User: Which surface of the target does this minibinder cover? The target is the liver-like fatty acid-binding protein from Asteroidea, and the binder has 71 residues.

Target: MAQFNGKYKLDPDNSQNLEEFMKALGVSEEMRKIGSSVVPEVTIETADGKHFKMTTVTTYTTVVVEFNLGEEQEITTADGRKTKNVYTLDGTTLKHVETPADGNGPTATYNRTLNAAGDIEMVMTTGSVVAKRLYKKL

Starting binder: MSEEDIEKFAQYAFAFMDYYFDPDPGYGPGVRIELNFDDDGNSREELLRLAELIYRSMSPEQRERFLALLR

This is the structural model for those sequences.
């Protein structure tokens, strides 16, 4: 229920296939250079295991996302696409599926799995391209 | 541009960058984005300059969608 509660920090040295993932999203080489210093710190909070609050802090921004498991939300992504988003819990994996609201473009997934150390292993997909990142429990 | 417009531009530019590096940021119910003026040397001028670099790194299609968000 509260298994994800805590604070996590991205481990920038434990990413897999991130370069190809970024290229698949159309992220320019210049953008990748600017963003390479981003090391997010994520706080995950839930009191009831159904409503979640995720607070992500970087050098530049603080982003707060709130959601209820199983509820579809329409969100405009930061790159301007309207999407439908559902978060679900499958064992130790918090699943997030993002689909285009207008049917144009690929499905994206952002799945967060707790490992034995209590860290979050994130698997990200866009279309057929898969990347992995590690968020270390603080 | 007004001071409010400049802040909105910078906020959205950084959210654009963050989306690709931390994929949960977006706009809609349950999402809130704020710029951090932190003590690590991020002056307002430096944040705006970096936001402009982010904007210039966008493809024409990315810019078109980005500008639509600012309206």
């Amino acid at each position: 229920m509260a298994q994800f509660n805590g604070k996590y920090k991205l481990d920038p040295d434990n990413s897999q296939n991130l370069e190809e993932f970024m290229k698949a999203l159309g992220v320019s080489e210049e953008m990748r250079k600017i963003g390479s210093s981003v090391v997010p710190e994520v706080t995950i909070e839930t009191a009831d295991g159904k409503h979640f609050k995720m607070t992500t802090v970087t050098t530049y921004t603080t982003v707060v996302v709130e959601f209820n498991l199983g509820e579809e939300q329409e969100i405009t992504t930061a790159d301007g696409r309207k999407t439908k988003n559902v978060y679900t819990l499958d064992g130790t994996t918090l699943k997030h599926v993002e689909t285009p609201a207008d049917g144009n473009g690929p499905t994206a997934t952002y799945n967060r799995t707790l490992n034995a150390a209590g860290d979050i292993e994130m698997v990200m997909t866009t279309g057929s391209v898969v990347a992995k990142r590690l968020y270390k429990k603080l | 541009m007004s001071e409010e417009d400049i802040e909105k531009f910078a906020q959205y530019a950084f959210a654009f960058m963050d989306y690709y590096f931390d994929p949960d940021p977006g706009y809609g119910p349950g999402v809130r984005i704020e710029l951090n003026f932190d003590d690590d040397g991020n002056s307002r001028e430096e944040l705006l300059r970096l936001a402009e670099l982010i904007y210039r790194s966008m493809s024409p299609e990315q810019r078109e969608r980005f500008l639509a968000l600012l309206r």

Model: It covers the target's helical region around M22, M31 and I34, the strand from T61 to E66, and the loops bearing Y60 and D79. The binder's first helix and the following loop lie among these features, while its strand pairs with the target's. Every structure and outcome here reflects a computed picture of the interface, with no laboratory measurement behind it. Each trial is compared with the parent, the best design so far.

User: What does D22F do, in the loop after the binder's first helix?

Model: It is predicted to strengthen binding and is carried forward. Aspartate touches target P40 and hydrogen-bonds to T56, whereas phenylalanine rests against V38, P40 and T58. Covering this largely nonpolar patch seems to outweigh losing both that hydrogen bond and the salt bridge between binder D24 and target R112.

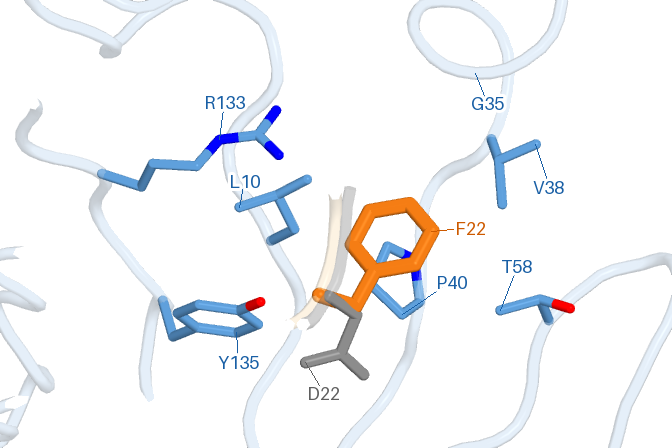
D22F near target V38, P40 and T58, with the old side chain gray, the new one orange and target residues blue. Only one of the repeated predictions is pictured each time, with dashes for its possible hydrogen bonds; the discussion ignores those that don't recur across predictions.

User: How does R65W fare in the third helix?

Model: It is inferior by the score, so arginine stays. Arginine lies against target G80 and the similarly charged R81. Tryptophan removes that charge pairing and meets T76, D79 and G80, but binder L69 loses its contact with target G80. The bulky ring may fit less easily than a flexible chain.

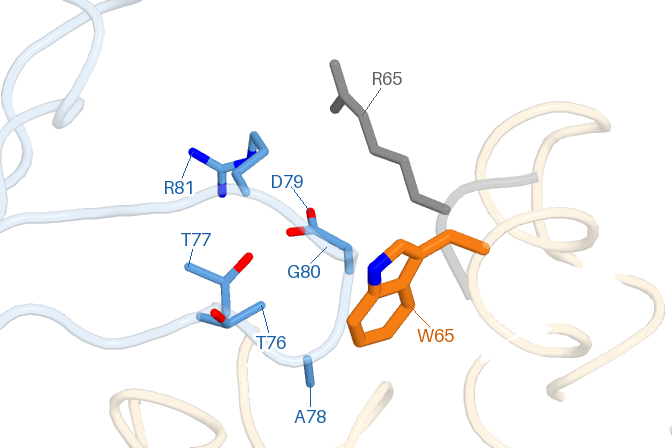
R65W beside target T76, D79, G80 and R81.

User: And Q62H, in the same helix?

Model: The prediction is essentially unchanged, and the parent is retained. Glutamine only grazes target L25 and G26. Histidine settles against G26, and binder Y20 picks up target M22, but these additions apparently count for little.

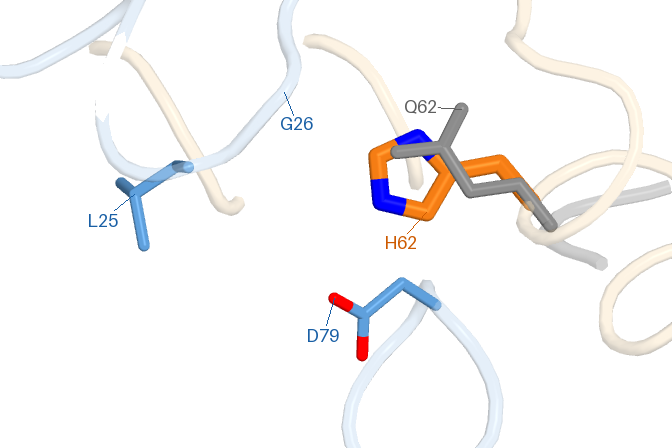
Q62H with target L25, G26 and D79.

User: What about L35Y, in the binder's strand?

Model: That is a predicted loss, and leucine remains. Tyrosine leans on target T61, where leucine only brushes Y60 and T61. Elsewhere, binder D24 regains its salt bridge to target R112, while binder Y19, D24 and P25 lose packing against target E98, V63 and V65, respectively. Those shifts may cost more than the ring supplies.

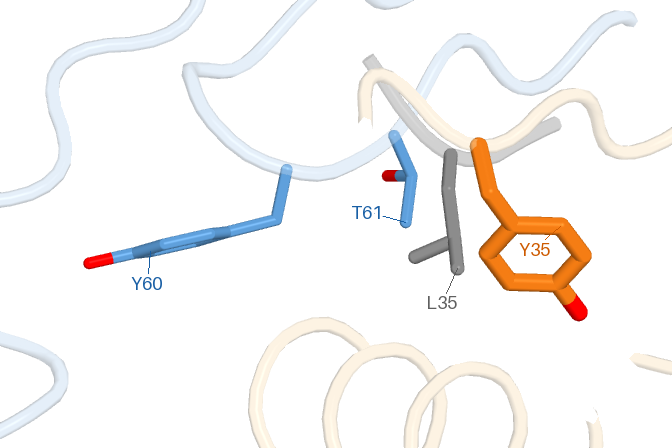
L35Y next to target Y60 and T61.

User: What happens with L47I, in the second helix?

Model: The computed effect is neutral, so the edit is not adopted. Both isomers sit against target Y60, which also gains contact with binder N42. Either branched hydrocarbon seems adequate beside this aromatic ring.

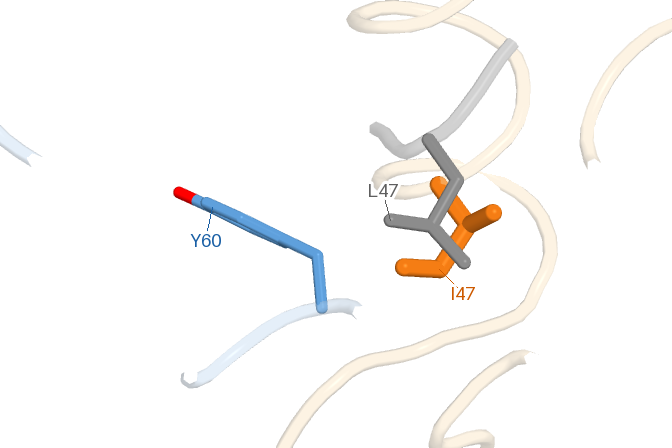
L47I alongside target Y60.

User: How does Y19Q turn out, in the first helix?

Model: It is computed to be unfavorable, and tyrosine is kept. Tyrosine contacts target T77, D79 and E98 and hydrogen-bonds to R81 and E98. Glutamine instead lies by A78 and D79, bonding to the D79 backbone, while binder Y20 loses its packing on that aspartate. Glutamine probably lacks the reach and broad face needed to serve all of tyrosine's partners.

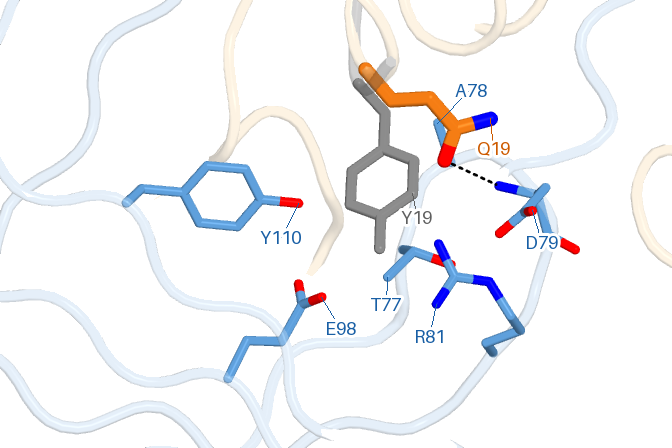
Y19Q among target T77, A78, D79, R81 and E98.

User: What is the outcome of S57D, in the second helix?

Model: A large predicted loss, so serine stays. Aspartate preserves serine's contact with target M31 and adds a hydrogen bond to S28, but binder F16 loses M31 and binder D24 loses target V63. Placing a negative charge near target E30 may also be costly. An added hydrogen bond does not guarantee a better interface.

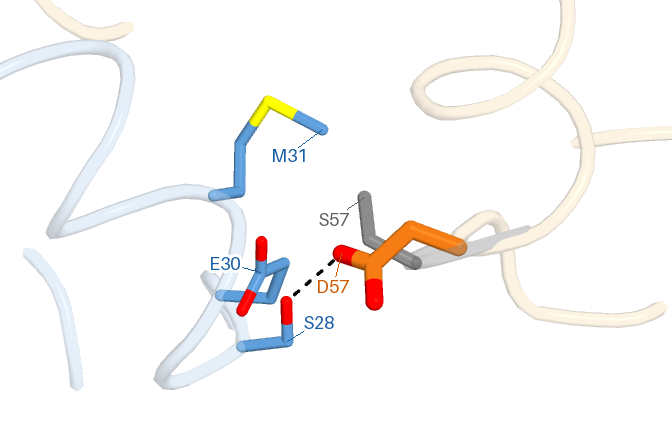
S57D near target S28, E30 and M31.

User: What does F21Y do in the first helix?

Model: It is predicted to weaken binding greatly and is dropped. Phenylalanine nestles among target M22, M31, R32 and G35. Tyrosine shifts toward target L18, P40 and R133, hydrogen-bonding to the backbone of G35 and S36. Meanwhile, binder Y19 loses its packing on target T77 and D79 and its bond to R81. Accommodating a polar hydroxyl here appears to disturb the neighboring interactions.

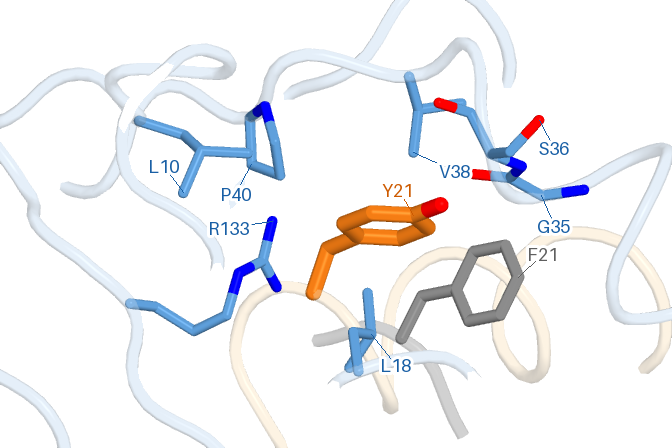
F21Y amid target L18, G35, S36, P40 and R133.

User: And P25R, in the loop after that helix?

Model: The predicted effect is negative, leaving the parent as it is. Proline touches the nonpolar target residues V65 and I75, whereas arginine reaches V63 and T56, hydrogen-bonding to the latter. Giving up proline's hydrophobic contacts and its restraint on the loop could both contribute.

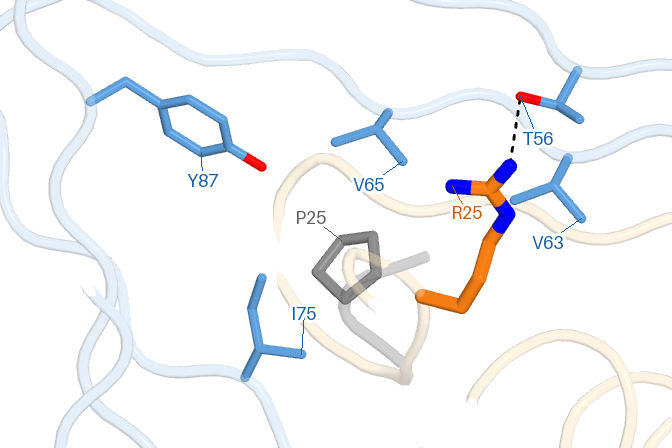
P25R with target T56, V63, V65 and I75.

User: How does S57Y fare in the second helix?

Model: It is inferior by the score and is set aside. Tyrosine extends serine's contact with target M31 to E30 and I34, with a backbone hydrogen bond to S28, although binder Y19 loses packing against target E98. The contacts do not clearly explain the result. Taken with S57D, it suggests that a small, uncharged side chain suits this position.

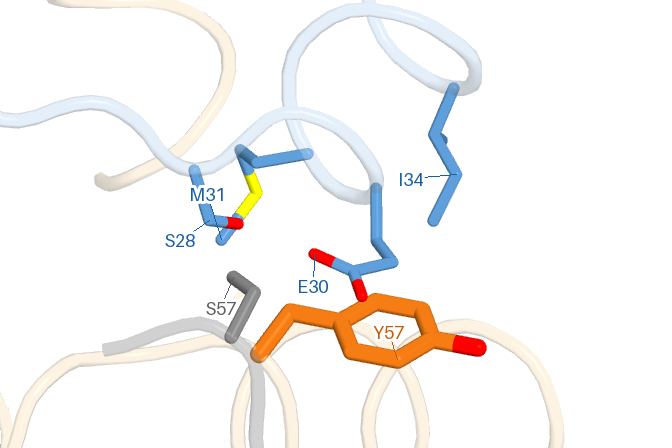
S57Y beside target S28, E30, M31 and I34.

User: What about A15R, in the first helix?

Model: This edit is computed to be unfavorable, so alanine remains. Alanine scarcely reaches target A78, and arginine only skims V63 and A78. Binder D24 trades its packing on target V63 for polar bonds to T56 and R112, and binder Y19 loses packing on target E98. The long, charged chain may unsettle its neighbors without finding a partner of its own.

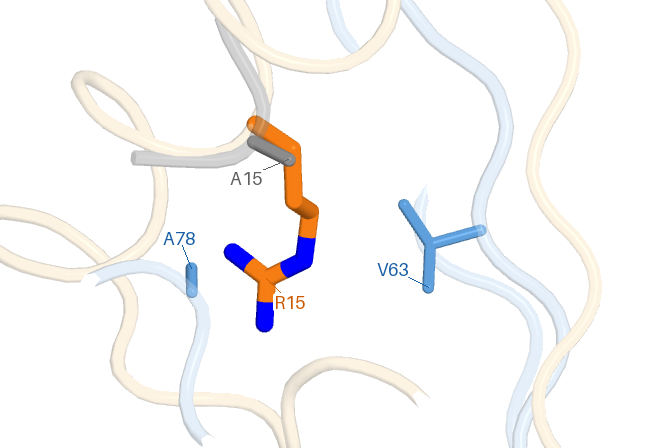
A15R near target V63 and A78.

User: What comes of F14D, also in the first helix?

Model: The predicted effect is strongly negative, and the edit is discarded. In the parent, phenylalanine lies against target Y60 and T61. The variant cannot be placed reliably on the target, so its contacts are unknown. A short carboxylate presumably cannot replace the ring's broad nonpolar surface.

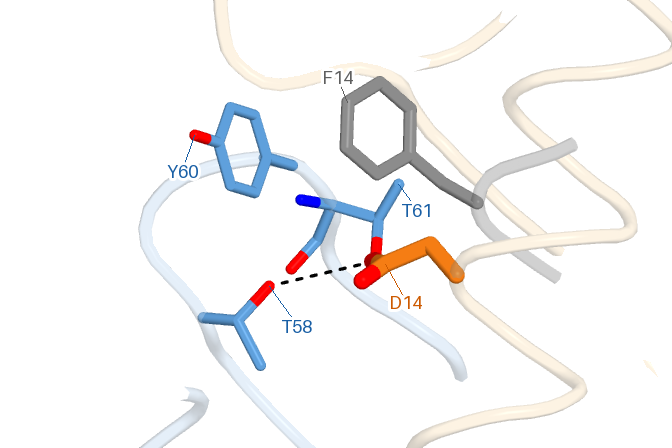
The F14D site with target T58, Y60 and T61.

User: And D18L, in the same helix?

Model: That is a predicted gain, and it joins D22F in the parent. Aspartate's hydrogen bond to target T61 gives way to leucine packing against V38. Nearby, binder Y19 gains a hydrogen bond to target Y110, and binder F21 and F22 reach target S36 and L10, respectively. Leucine probably suits this spot because burying a hydrocarbon avoids the cost of stripping water from a charge.

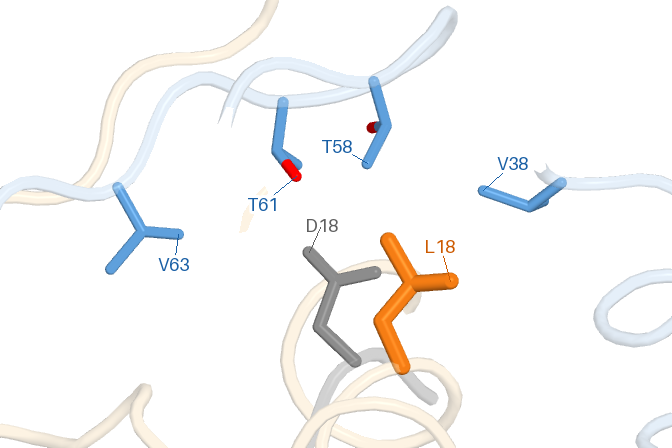
D18L among target V38, T58, T61 and V63.

User: What does G26A do, in the loop before the binder's strand?

Model: It is superior by the score and becomes part of the parent. Glycine makes only glancing contact with target I75 through A78, while alanine rests on I75. Binder P25 gains a backbone hydrogen bond to target A78, though binder Y19 loses its packing there. The methyl group may both fill a small space and steady the loop.

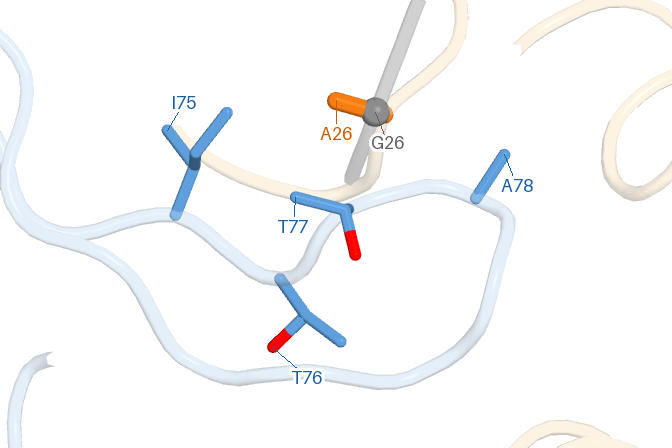
G26A alongside target I75, T76, T77 and A78.

User: How does F21R turn out, in the first helix?

Model: It is computed to be highly unfavorable, so phenylalanine stays. The parent's ring is surrounded by target L18, M22, R32, G35 and S36, while the arginine variant yields no trustworthy arrangement of the complex. A positive charge is probably ill suited to a partly hydrophobic pocket near target R32 and R133. As with F21Y, added polarity seems unwelcome.

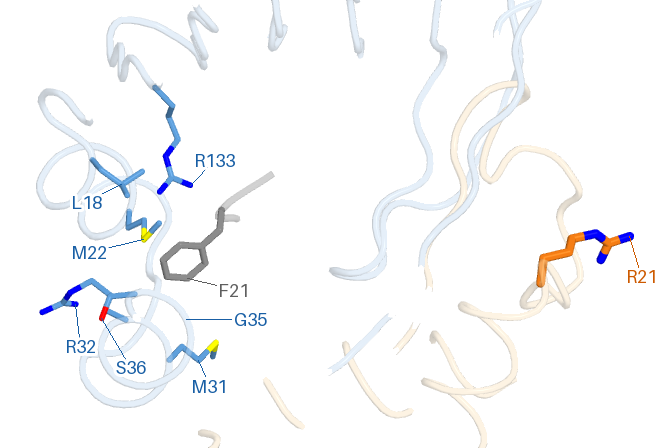
F21R laid onto the parent's pose, near target L18, M22, R32 and R133.

User: What happens with D40P, in the loop after the binder's strand?

Model: It is predicted to weaken binding and is not kept. Aspartate lightly touches target T59, and proline has no consistent target partner. Farther off, binder A26 loses target I75 as binder Y19 regains target A78. Proline may distort the loop, but the local contacts offer little explanation.

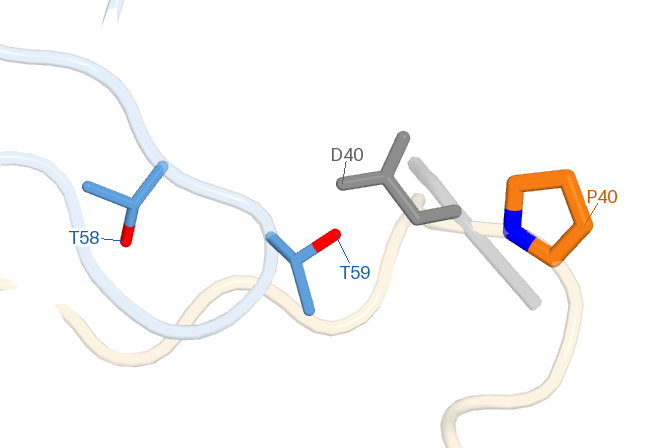
D40P next to target T58 and T59.

User: What about L18K, in the binder's first helix?

Model: The result is far inferior by the score, and leucine is retained. Leucine sits against target V38 and T61, whereas the lysine variant's placement is too uncertain to interpret. Since leucine outranks both aspartate and lysine, the site appears to prefer a nonpolar group to a charge of either sign.

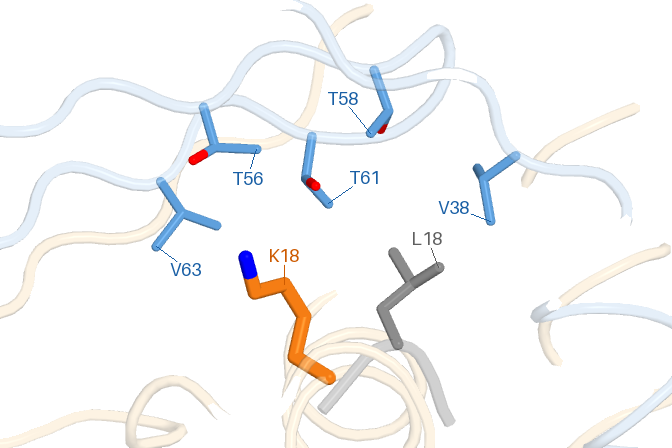
The L18K site with target V38, T58, T61 and V63.

User: And I54L, in the second helix?

Model: It comes out about level with the parent, which keeps isoleucine. Both side chains contact target M31 and I34, suggesting that this hydrophobic patch tolerates a change in branching.

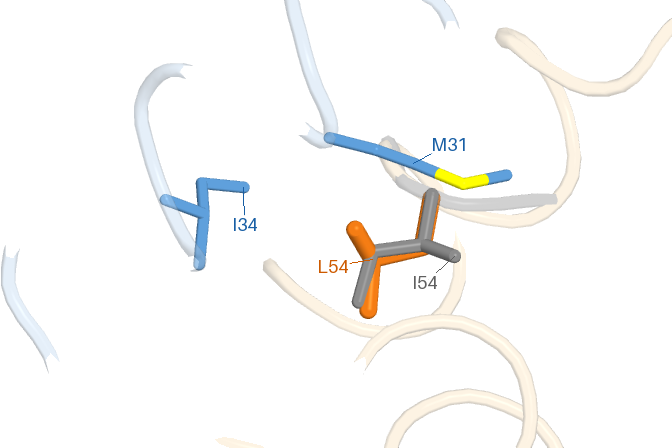
I54L beside target M31 and I34.

User: Which design is best overall?

Model: The one carrying D18L/D22F/G26A. It is far superior to the starting binder by the score, and its interface is predicted with confidence.

Final binder: MSEEDIEKFAQYAFAFMLYYFFPDPAYGPGVRIELNFDDDGNSREELLRLAELIYRSMSPEQRERFLALLR

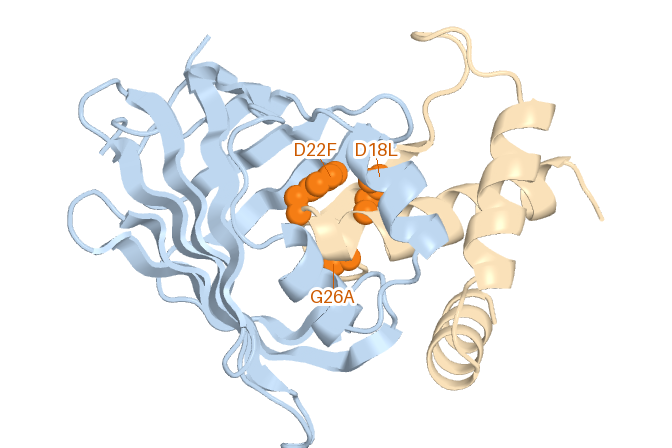
The whole final complex, with the target pale blue, the binder pale orange and the D18L/D22F/G26A side chains as orange spheres.

User: What does this target want from a binder?

Model: The predictions favor a largely nonpolar face on the first helix and the following loop. That means binder F14 against target Y60, leucine at binder position 18 against target V38, binder F21 in the pocket by target M22 and G35, and binder F22 over target P40 and T58. Binder Y19 supplies a ring whose polar tip reaches target R81, E98 and Y110. In the loop, proline is favored at binder position 25, as is alanine at 26, beside target I75.

Around this core, the modelled binder pairs its strand with the backbone of target T62, V64 and E66, an arrangement these trials do not directly test. Binder positions 47 and 54 accept leucine or isoleucine, and 62 accepts glutamine or histidine. Small residues are preferred at 15 and 57, and arginine over tryptophan at 65.

The predictions argue most strongly against aspartate at binder position 14 or 57, lysine at 18, and tyrosine or arginine at 21. They also disfavor glutamine at 19, tyrosine at 35 and proline at 40. Overall, they reward nonpolar side chains fitted to the target's nonpolar patches more than extra bulk or an extra hydrogen bond alone.